Student: The target is an HxlR family transcriptional regulator from an unclassified Clostridium.

Target sequence: MDDSNKECNSKNGMGCPVKNTLDIIGGKWKPYIIRILMINEVVRYNELKRQVDGITDMMLSQSLKELEQDNIIKRTQYNVIPPRVEYSLTERGKELSSVMSELSKWGRTQE

Starting binder sequence: SSPAAREFIRKFEYATLESGKRADYEEALRAGRELLARTKDPMLRRILRAAIRLLERFIRDAQ

Structure prediction before any mutation:
Amino acid sequence: MDDSNKECNSKNGMGCPVKNTLDIIGGKWKPYIIRILMINEVVRYNELKRQVDGITDMMLSQSLKELEQDNIIKRTQYNVIPPRVEYSLTERGKELSSVMSELSKWGRTQE
Amino acid sequence: SSPAAREFIRKFEYATLESGKRADYEEALRAGRELLARTKDPMLRRILRAAIRLLERFIRDAQ
């Protein structure tokens, strides 16, 4: 079987030679995710994906996992039909978001 | 922005969003304190003090 030899011509993304840049971009995505959660307080996974232009499921899932591991966001699963997963900022995340916002604003206005 | 300001922001974001390691929080904290010592604008000093307090808490929690 040749299942493992699918070309990396972006047909399935696995093993694609357009590599490593995703890791850097993955780190870049977190400030955008945090901003969206600050504005909207609680956001579903698909809404986050829609609002962060250009993010893939892989990048979004990894970013959310890392933010949750660092206690910046909280993942809440609701037992409804269909099941719903929502994301929000923890208290730590809210404080971080506020400081990041002020620093970003200041960094843009300094000469 | 000043080179010192950009360097601090870079270290702050890396430590709090990417690394989570105590050593990186401490490096950002050192840079923030050095920048605060050279900063006179009261509004900017308030923002830097807030960032420094947050880093101090993150260091405490990283234990």
């Amino acid at each position: 079987m040749d299942d493992s030899n699918k070309e990396c011509n972006s047909k399935n993304g696995m093993g694609c030679p357009v590599k490593n840049t995703l890791d850097i971009i993955g780190g870049k995505w977190k400030p955008y995710i945090i901003r969206i959660l600050m504005i909207n307080e609680v956001v579903r996974y698909n809404e986050l994906k829609r609002q962060v232009d250009g993010i893939t499921d892989m990048m979004l899932s990894q970013s959310l996992k890392e933010l949750e591991q660092d206690n910046i966001i909280k993942r809440t699963q609701y037992n409804v039909i269909p099941p719903r997963v929502e994301y929000s900022l923890t208290e730590r995340g809210k404080e971080l978001s506020s400081v990041m916002s002020e620093l970003s604003k200041w960094g843009r206005t300094q000469e | 922005s000043s080179p010192a300001a950009r360097e601090f922001i870079r270290k702050f974001e890396y430590a709090t969003l990417e690394s989570g390691k105590r050593a990186d929080y401490e490096e950002a904290l050192r840079a923030g304190r050095e920048l605060l010592a050279r900063t006179k604008d009261p509004m900017l000093r308030r923002i830097l003090r807030a960032a420094i307090r947050l880093l101090e808490r993150f260091i405490r929690d990283a234990q």

Tutor: All the structures and binding outcomes we discuss are predictions from a model, and none is a measurement.

Student: The first candidate is L48F. In the binder's third helix, L48 makes no lasting contact with the target. What happens?

Tutor: Computed binding goes down, so the starting design remains our reference. F48 reaches the target's L103 and W106, while the binder's F58 loses the target's I72. The ring may need more room than it has, nudging the helix out of place.

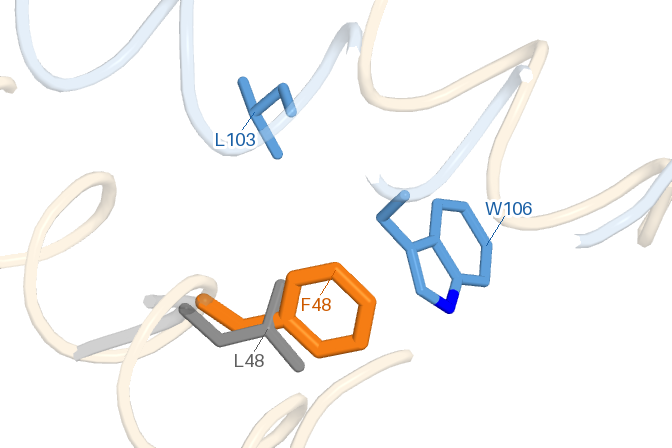
L48F beside the target's L103 and W106, with the old side chain gray, the new one orange and target residues blue. Only one of the repeated predictions is pictured each time, with dashes for its possible hydrogen bonds; the discussion ignores those that don't recur across predictions.

Student: What about F12H? The binder's F12, in the first helix, rests against the target's L96, V99 and L103.

Tutor: Computed binding falls sharply, and the model cannot place the binder reliably. Histidine keeps a ring, but its polar nitrogens would probably lack partners on this hydrophobic patch.

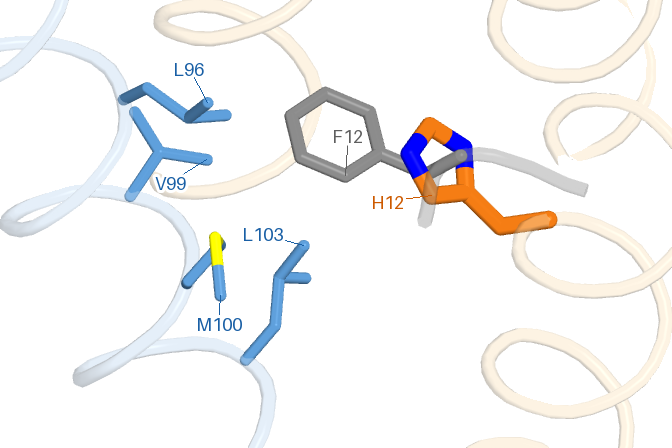
F12H overlaid on the earlier design's pose, with the target's L96, V99, M100 and L103.

Student: A turn earlier in that helix, F8 touches the target's L103. How does F8I fare?

Tutor: Computed binding holds about level, and the reference stays. I8 has no consistent target contact, while the binder's L17 picks up the target's L96. The phenylalanine at position 8 seems dispensable.

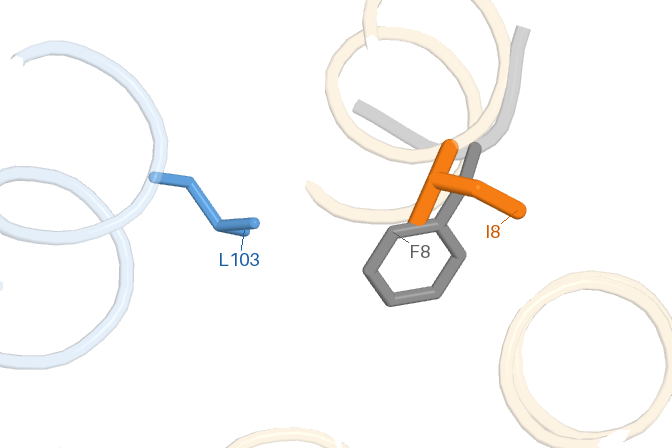
F8I near the target's L103.

Student: And L17A? The binder's L17, also in the first helix, lies against the target's K30, P31 and M100, and its backbone hydrogen-bonds to K30.

Tutor: There is little change in computed binding, so we keep leucine. A17 still touches P31 and M100, and the backbone bond to K30 now comes from the binder's E18, which also moves clear of the target's like-charged E66. These adjustments may offset the smaller side chain.

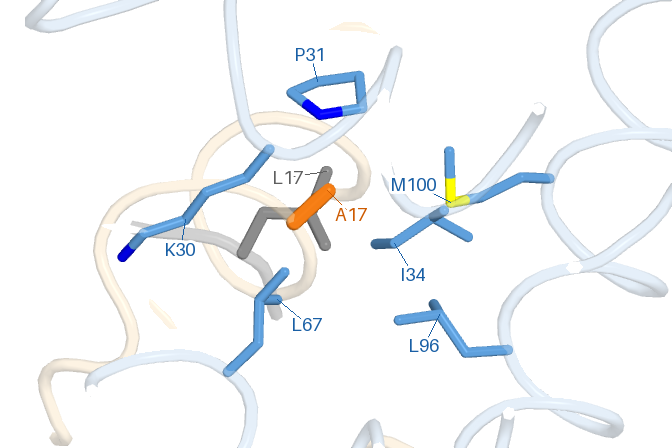
L17A among the target's K30, P31, I34, L67, L96 and M100.

Student: Y25, in the binder's second helix, hydrogen-bonds to the target's R92. What does Y25E do?

Tutor: It leaves computed binding roughly where it was, and is not adopted. Glutamate could in principle pair with arginine, but E25 makes no stable target contact. The tyrosine's hydrogen bond apparently contributes little.

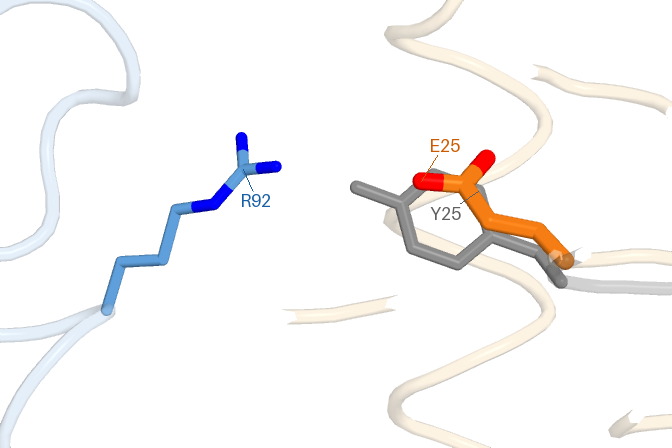
Y25E near the target's R92.

Student: Next is A51Q. In the binder's third helix, A51 only grazes the target's V99 and L103.

Tutor: Down goes computed binding, by a large margin, and no trustworthy arrangement of the complex emerges. Alanine probably lets the helices approach closely, whereas glutamine would force a longer, polar group into a tight hydrophobic space. Size and polarity could both be responsible.

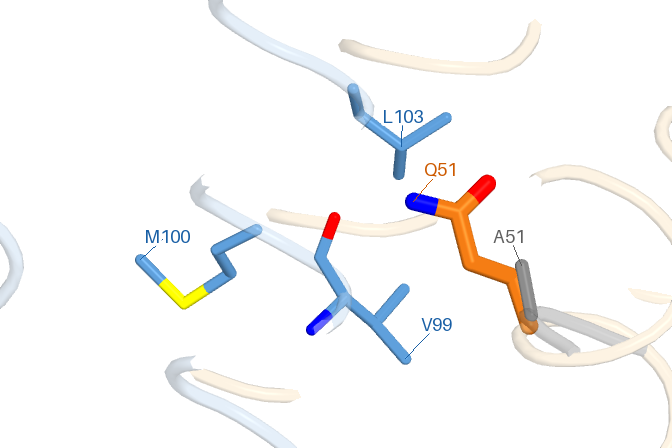
A51Q superimposed on the earlier design's pose, with the target's V99, M100 and L103.

Student: In the same binder helix, I47 leans on the target's E102 and L103. What comes of I47H?

Tutor: Computed binding drops. H47 touches E102 and hydrogen-bonds to it, but loses L103. The new polar interaction seems a poor exchange for isoleucine's hydrophobic fit.

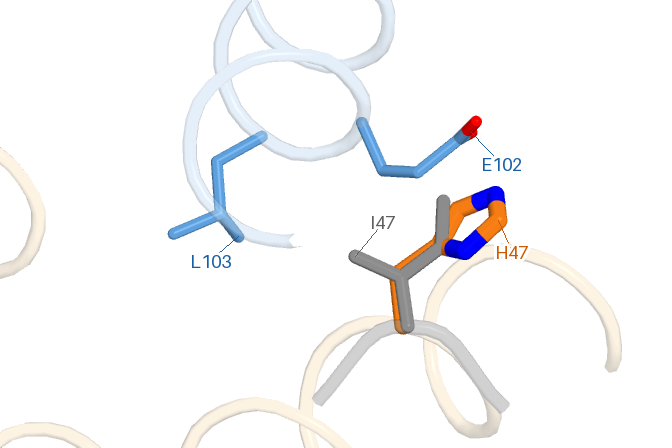
I47H with the target's E102 and L103.

Student: And I47L, replacing that same isoleucine against E102 and L103?

Tutor: Computed binding is essentially unchanged, and isoleucine stays in the reference. L47 keeps both contacts, and the binder's L48 now meets the target's W106. An aliphatic side chain of the same size appears to serve equally well despite its different branching.

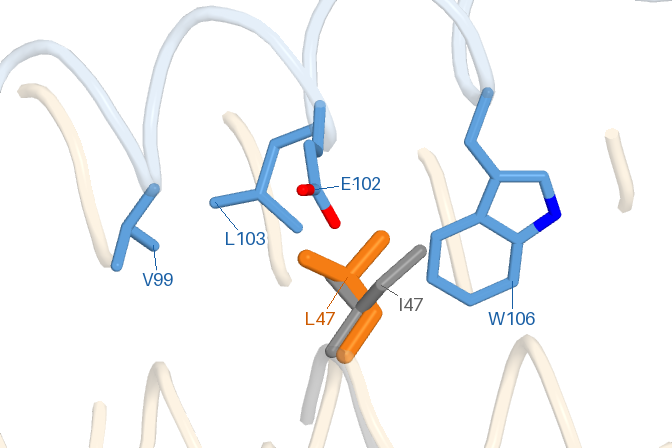
I47L with the target's V99, E102, L103 and W106.

Student: E13, in the binder's first helix, has no persistent target contact. How does E13L turn out?

Tutor: Computed binding goes up substantially, and this candidate becomes the reference. L13 settles against the target's I25. Elsewhere, the binder's M43 gains the target's K105, and its L54 loses the target's V99. Leucine probably extends the hydrophobic interface onto a surface that suits a charged glutamate poorly.

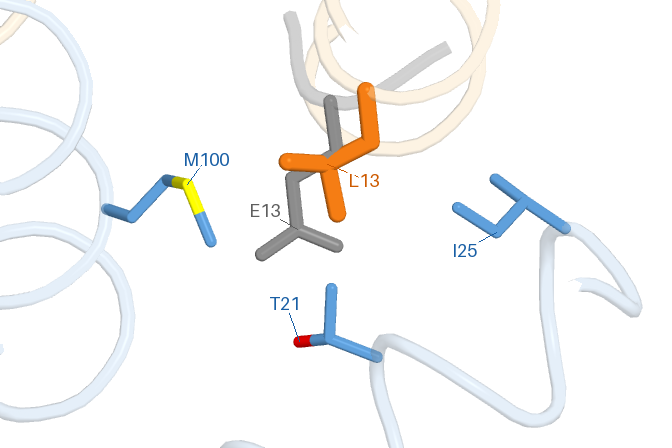
E13L beside the target's T21, I25 and M100.

Student: With L13 in place, what about A5Y? A5, early in the binder's first helix, touches the target's W106.

Tutor: Computed binding hardly moves, so alanine is retained. Y5 lies against the target's L103, W106 and G107 and hydrogen-bonds to the L103 backbone. However, the binder's S1 loses the target's Q110, and its M43 loses the target's K105. The gains and losses may cancel.

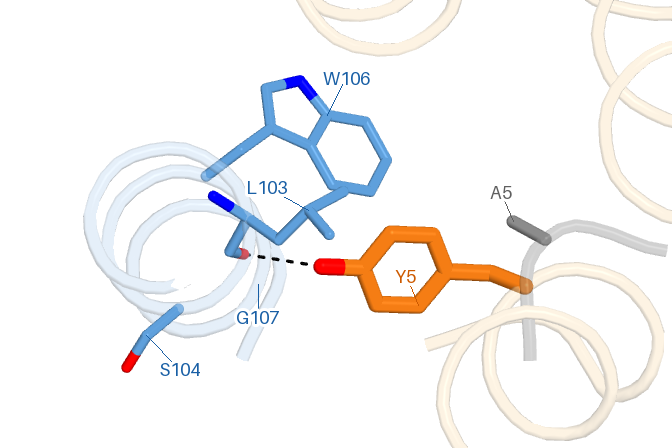
A5Y with the target's L103, S104, W106 and G107.

Student: The binder's E18, in the first helix, sits near another negative charge, the target's E66. What is the result of E18N?

Tutor: Computed binding stays much the same, as does the reference. N18 removes the like-charge pairing and hydrogen-bonds to the backbone of the target's I25. Any repulsion was perhaps weak, as it can be when water screens the charges.

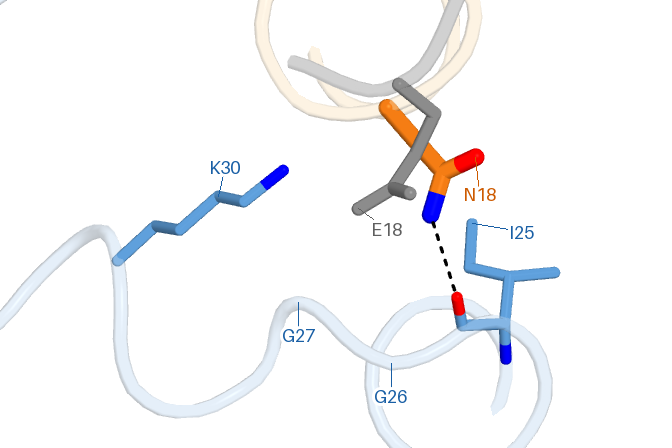
E18N near the target's I25, G26, G27 and K30.

Student: What does F12H do in the reference carrying L13? The binder's F12 still lies on the target's L96, V99 and L103.

Tutor: Again computed binding plunges, and the binder's placement is uncertain. The neighboring leucine does not compensate, which supports the idea that this patch needs a nonpolar partner at position 12.

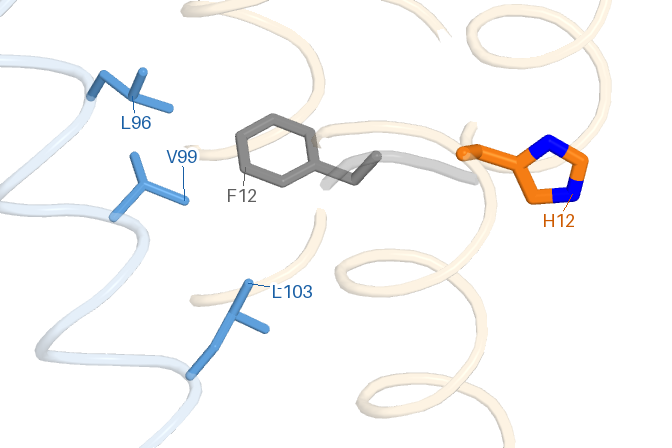
F12H laid over the earlier design's pose, with the target's L96, V99 and L103.

Student: In this reference, the binder's I47 contacts the target's E102, L103 and W106. How about I47K?

Tutor: Computed binding declines. K47 forms a salt bridge with E102 but gives up L103 and W106, and the binder's D41 loses its hydrogen bond to W106. As with histidine, pairing with the glutamate apparently cannot repay the lost hydrophobic contact.

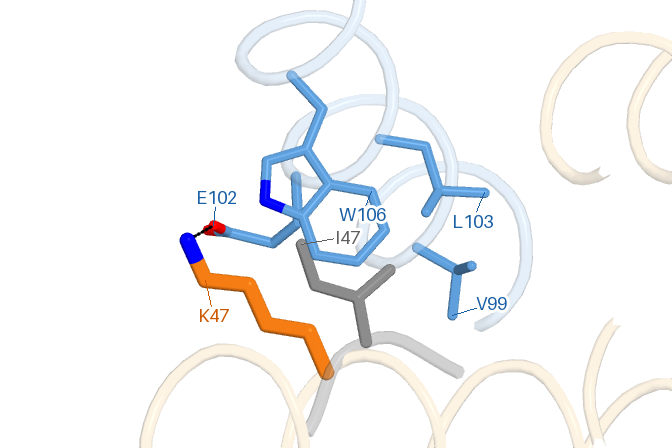
I47K with the target's V99, E102, L103 and W106.

Student: What happens with E18Q, at the binder glutamate close to the target's E66?

Tutor: There is no appreciable shift in computed binding, and we keep E18. Q18 touches the target's I25 and hydrogen-bonds to its backbone. Both amides perform like glutamate, suggesting that the charge here matters little.

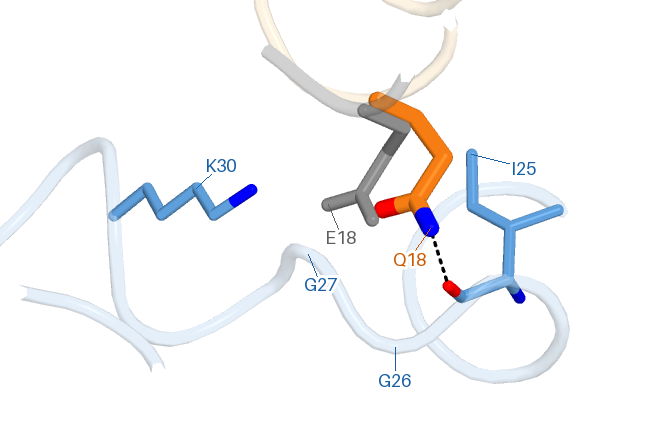
E18Q near the target's I25, G26, G27 and K30.

Student: M43, early in the binder's third helix, nestles against the target's K105 and W106. What about M43F?

Tutor: Computed binding suffers a large fall, and the model finds no dependable way to seat the binder. That leaves no new contacts to interpret. One possibility is that flexible methionine bends around these target side chains in a way that a rigid ring cannot.

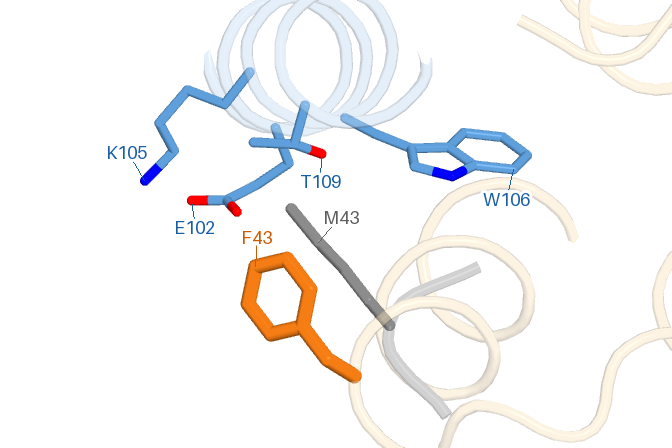
M43F overlaid on the earlier design's pose, with the target's E102, K105, W106 and T109.

Student: Toward the other end of that helix, the binder's F58 touches the target's I72 and R92. How does F58W do?

Tutor: Computed binding rises, and the reference now carries E13L+F58W. W58 keeps both contacts, reaches the target's L96 and hydrogen-bonds to its E95, although the binder's D61 loses a salt bridge with R92. Tryptophan probably suits this mixed surface because it combines a broad hydrophobic face with an NH that can donate a hydrogen bond.

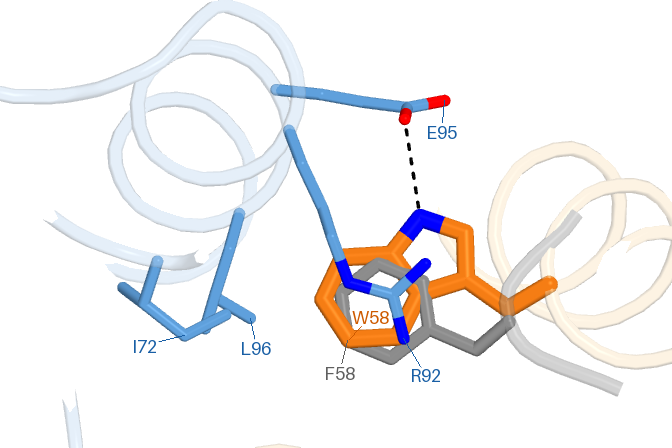
F58W with the target's I72, R92, E95 and L96.

Student: A turn away, the binder's L54 sits against the target's E95 and L96. What does L54M give?

Tutor: About the same computed binding, so leucine remains. M54 touches the same residues, and the binder's L13 picks up the target's L22. Either of these similarly sized hydrophobic side chains seems able to fill the space.

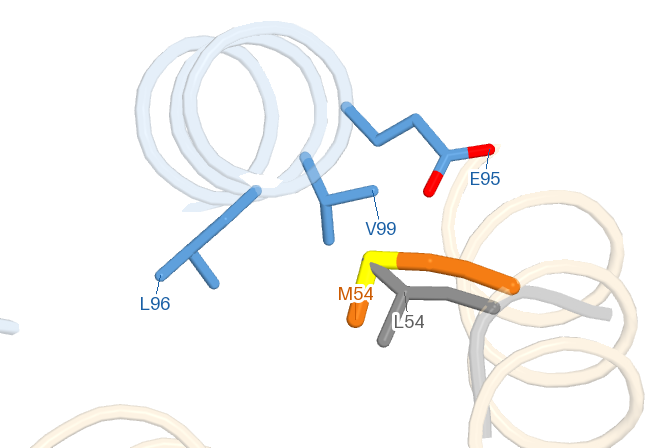
L54M with the target's E95, L96 and V99.

Student: And A50R? A50, in the binder's third helix, just brushes the target's V99.

Tutor: Computed binding is steady, and the mutation is not carried forward. R50 hydrogen-bonds to the target's S98 and forms a salt bridge with its E102. There seems to be room here for a long side chain, but such polar contacts may offer little more than water already does.

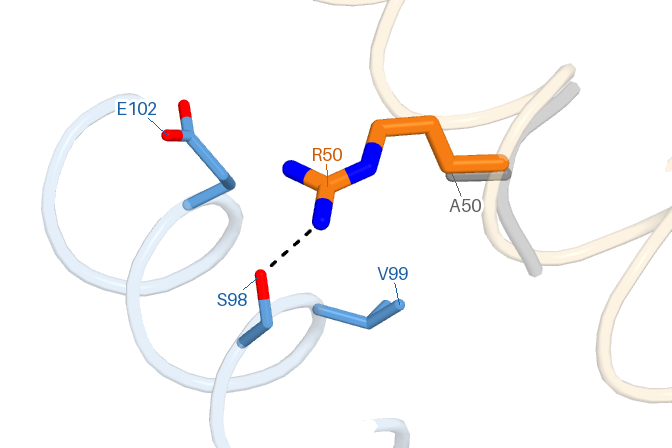
A50R with the target's S98, V99 and E102.

Student: What about I47T? The binder's I47 still contacts the target's E102, L103 and W106.

Tutor: This lowers computed binding. T47 keeps E102 and L103 but no longer reaches W106, which also loses its hydrogen bond to the binder's D41. The binder's L35 and L48 come into contact with W106, evidently without making up the difference. Threonine branches like isoleucine but is smaller and more polar, so it probably covers this surface less well.

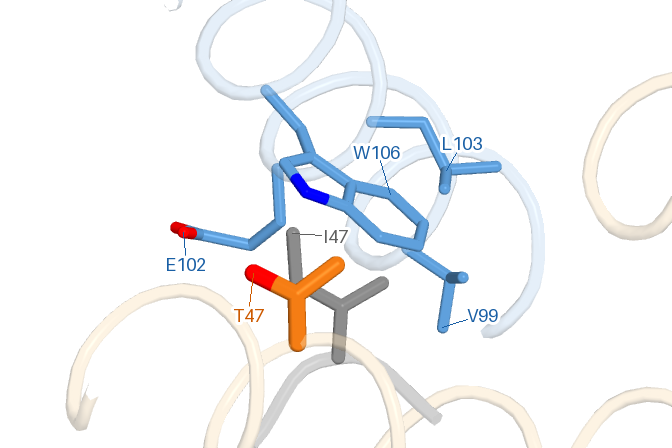
I47T with the target's V99, E102, L103 and W106.

Student: Which design comes out best overall?

Tutor: The one with E13L+F58W. Its computed binding is far above that of the starting design, and its interface is predicted with confidence.

Final binder sequence: SSPAAREFIRKFLYATLESGKRADYEEALRAGRELLARTKDPMLRRILRAAIRLLERWIRDAQ

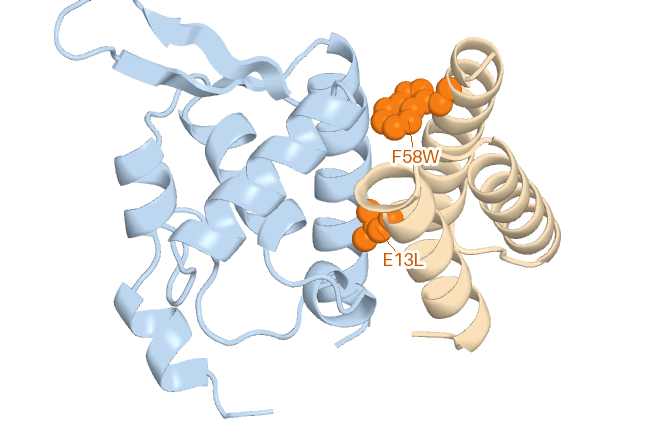
The whole final complex, with the target pale blue, the binder pale orange and the side chains that differ from the start as orange spheres.

Student: So what does this target want from a binder?

Tutor: The predictions favor a closely fitted hydrophobic face, built from the binder's first and third helices, over the target's L96, V99, L103 and W106. They favor phenylalanine over histidine at binder position 12, and isoleucine or leucine at 47. Leucine at 13 extends that face to the target's I25 and M100, while tryptophan at 58 covers the target's I72, R92 and L96 and hydrogen-bonds to E95. Alanine at 51 and methionine at 43 are worth preserving, though each was compared with only one alternative.

Binder position 54 accepts leucine or methionine, and positions 5, 8, 17, 18, 25 and 50 tolerate the mutations tried without a predicted gain. The predictions argue against polar replacements at 12, 47 and 51, and against phenylalanine at 43 or 48. Above all, they favor covering the target's hydrophobic surface with side chains that fit, and they disfavor trading that coverage for a hydrogen bond or salt bridge.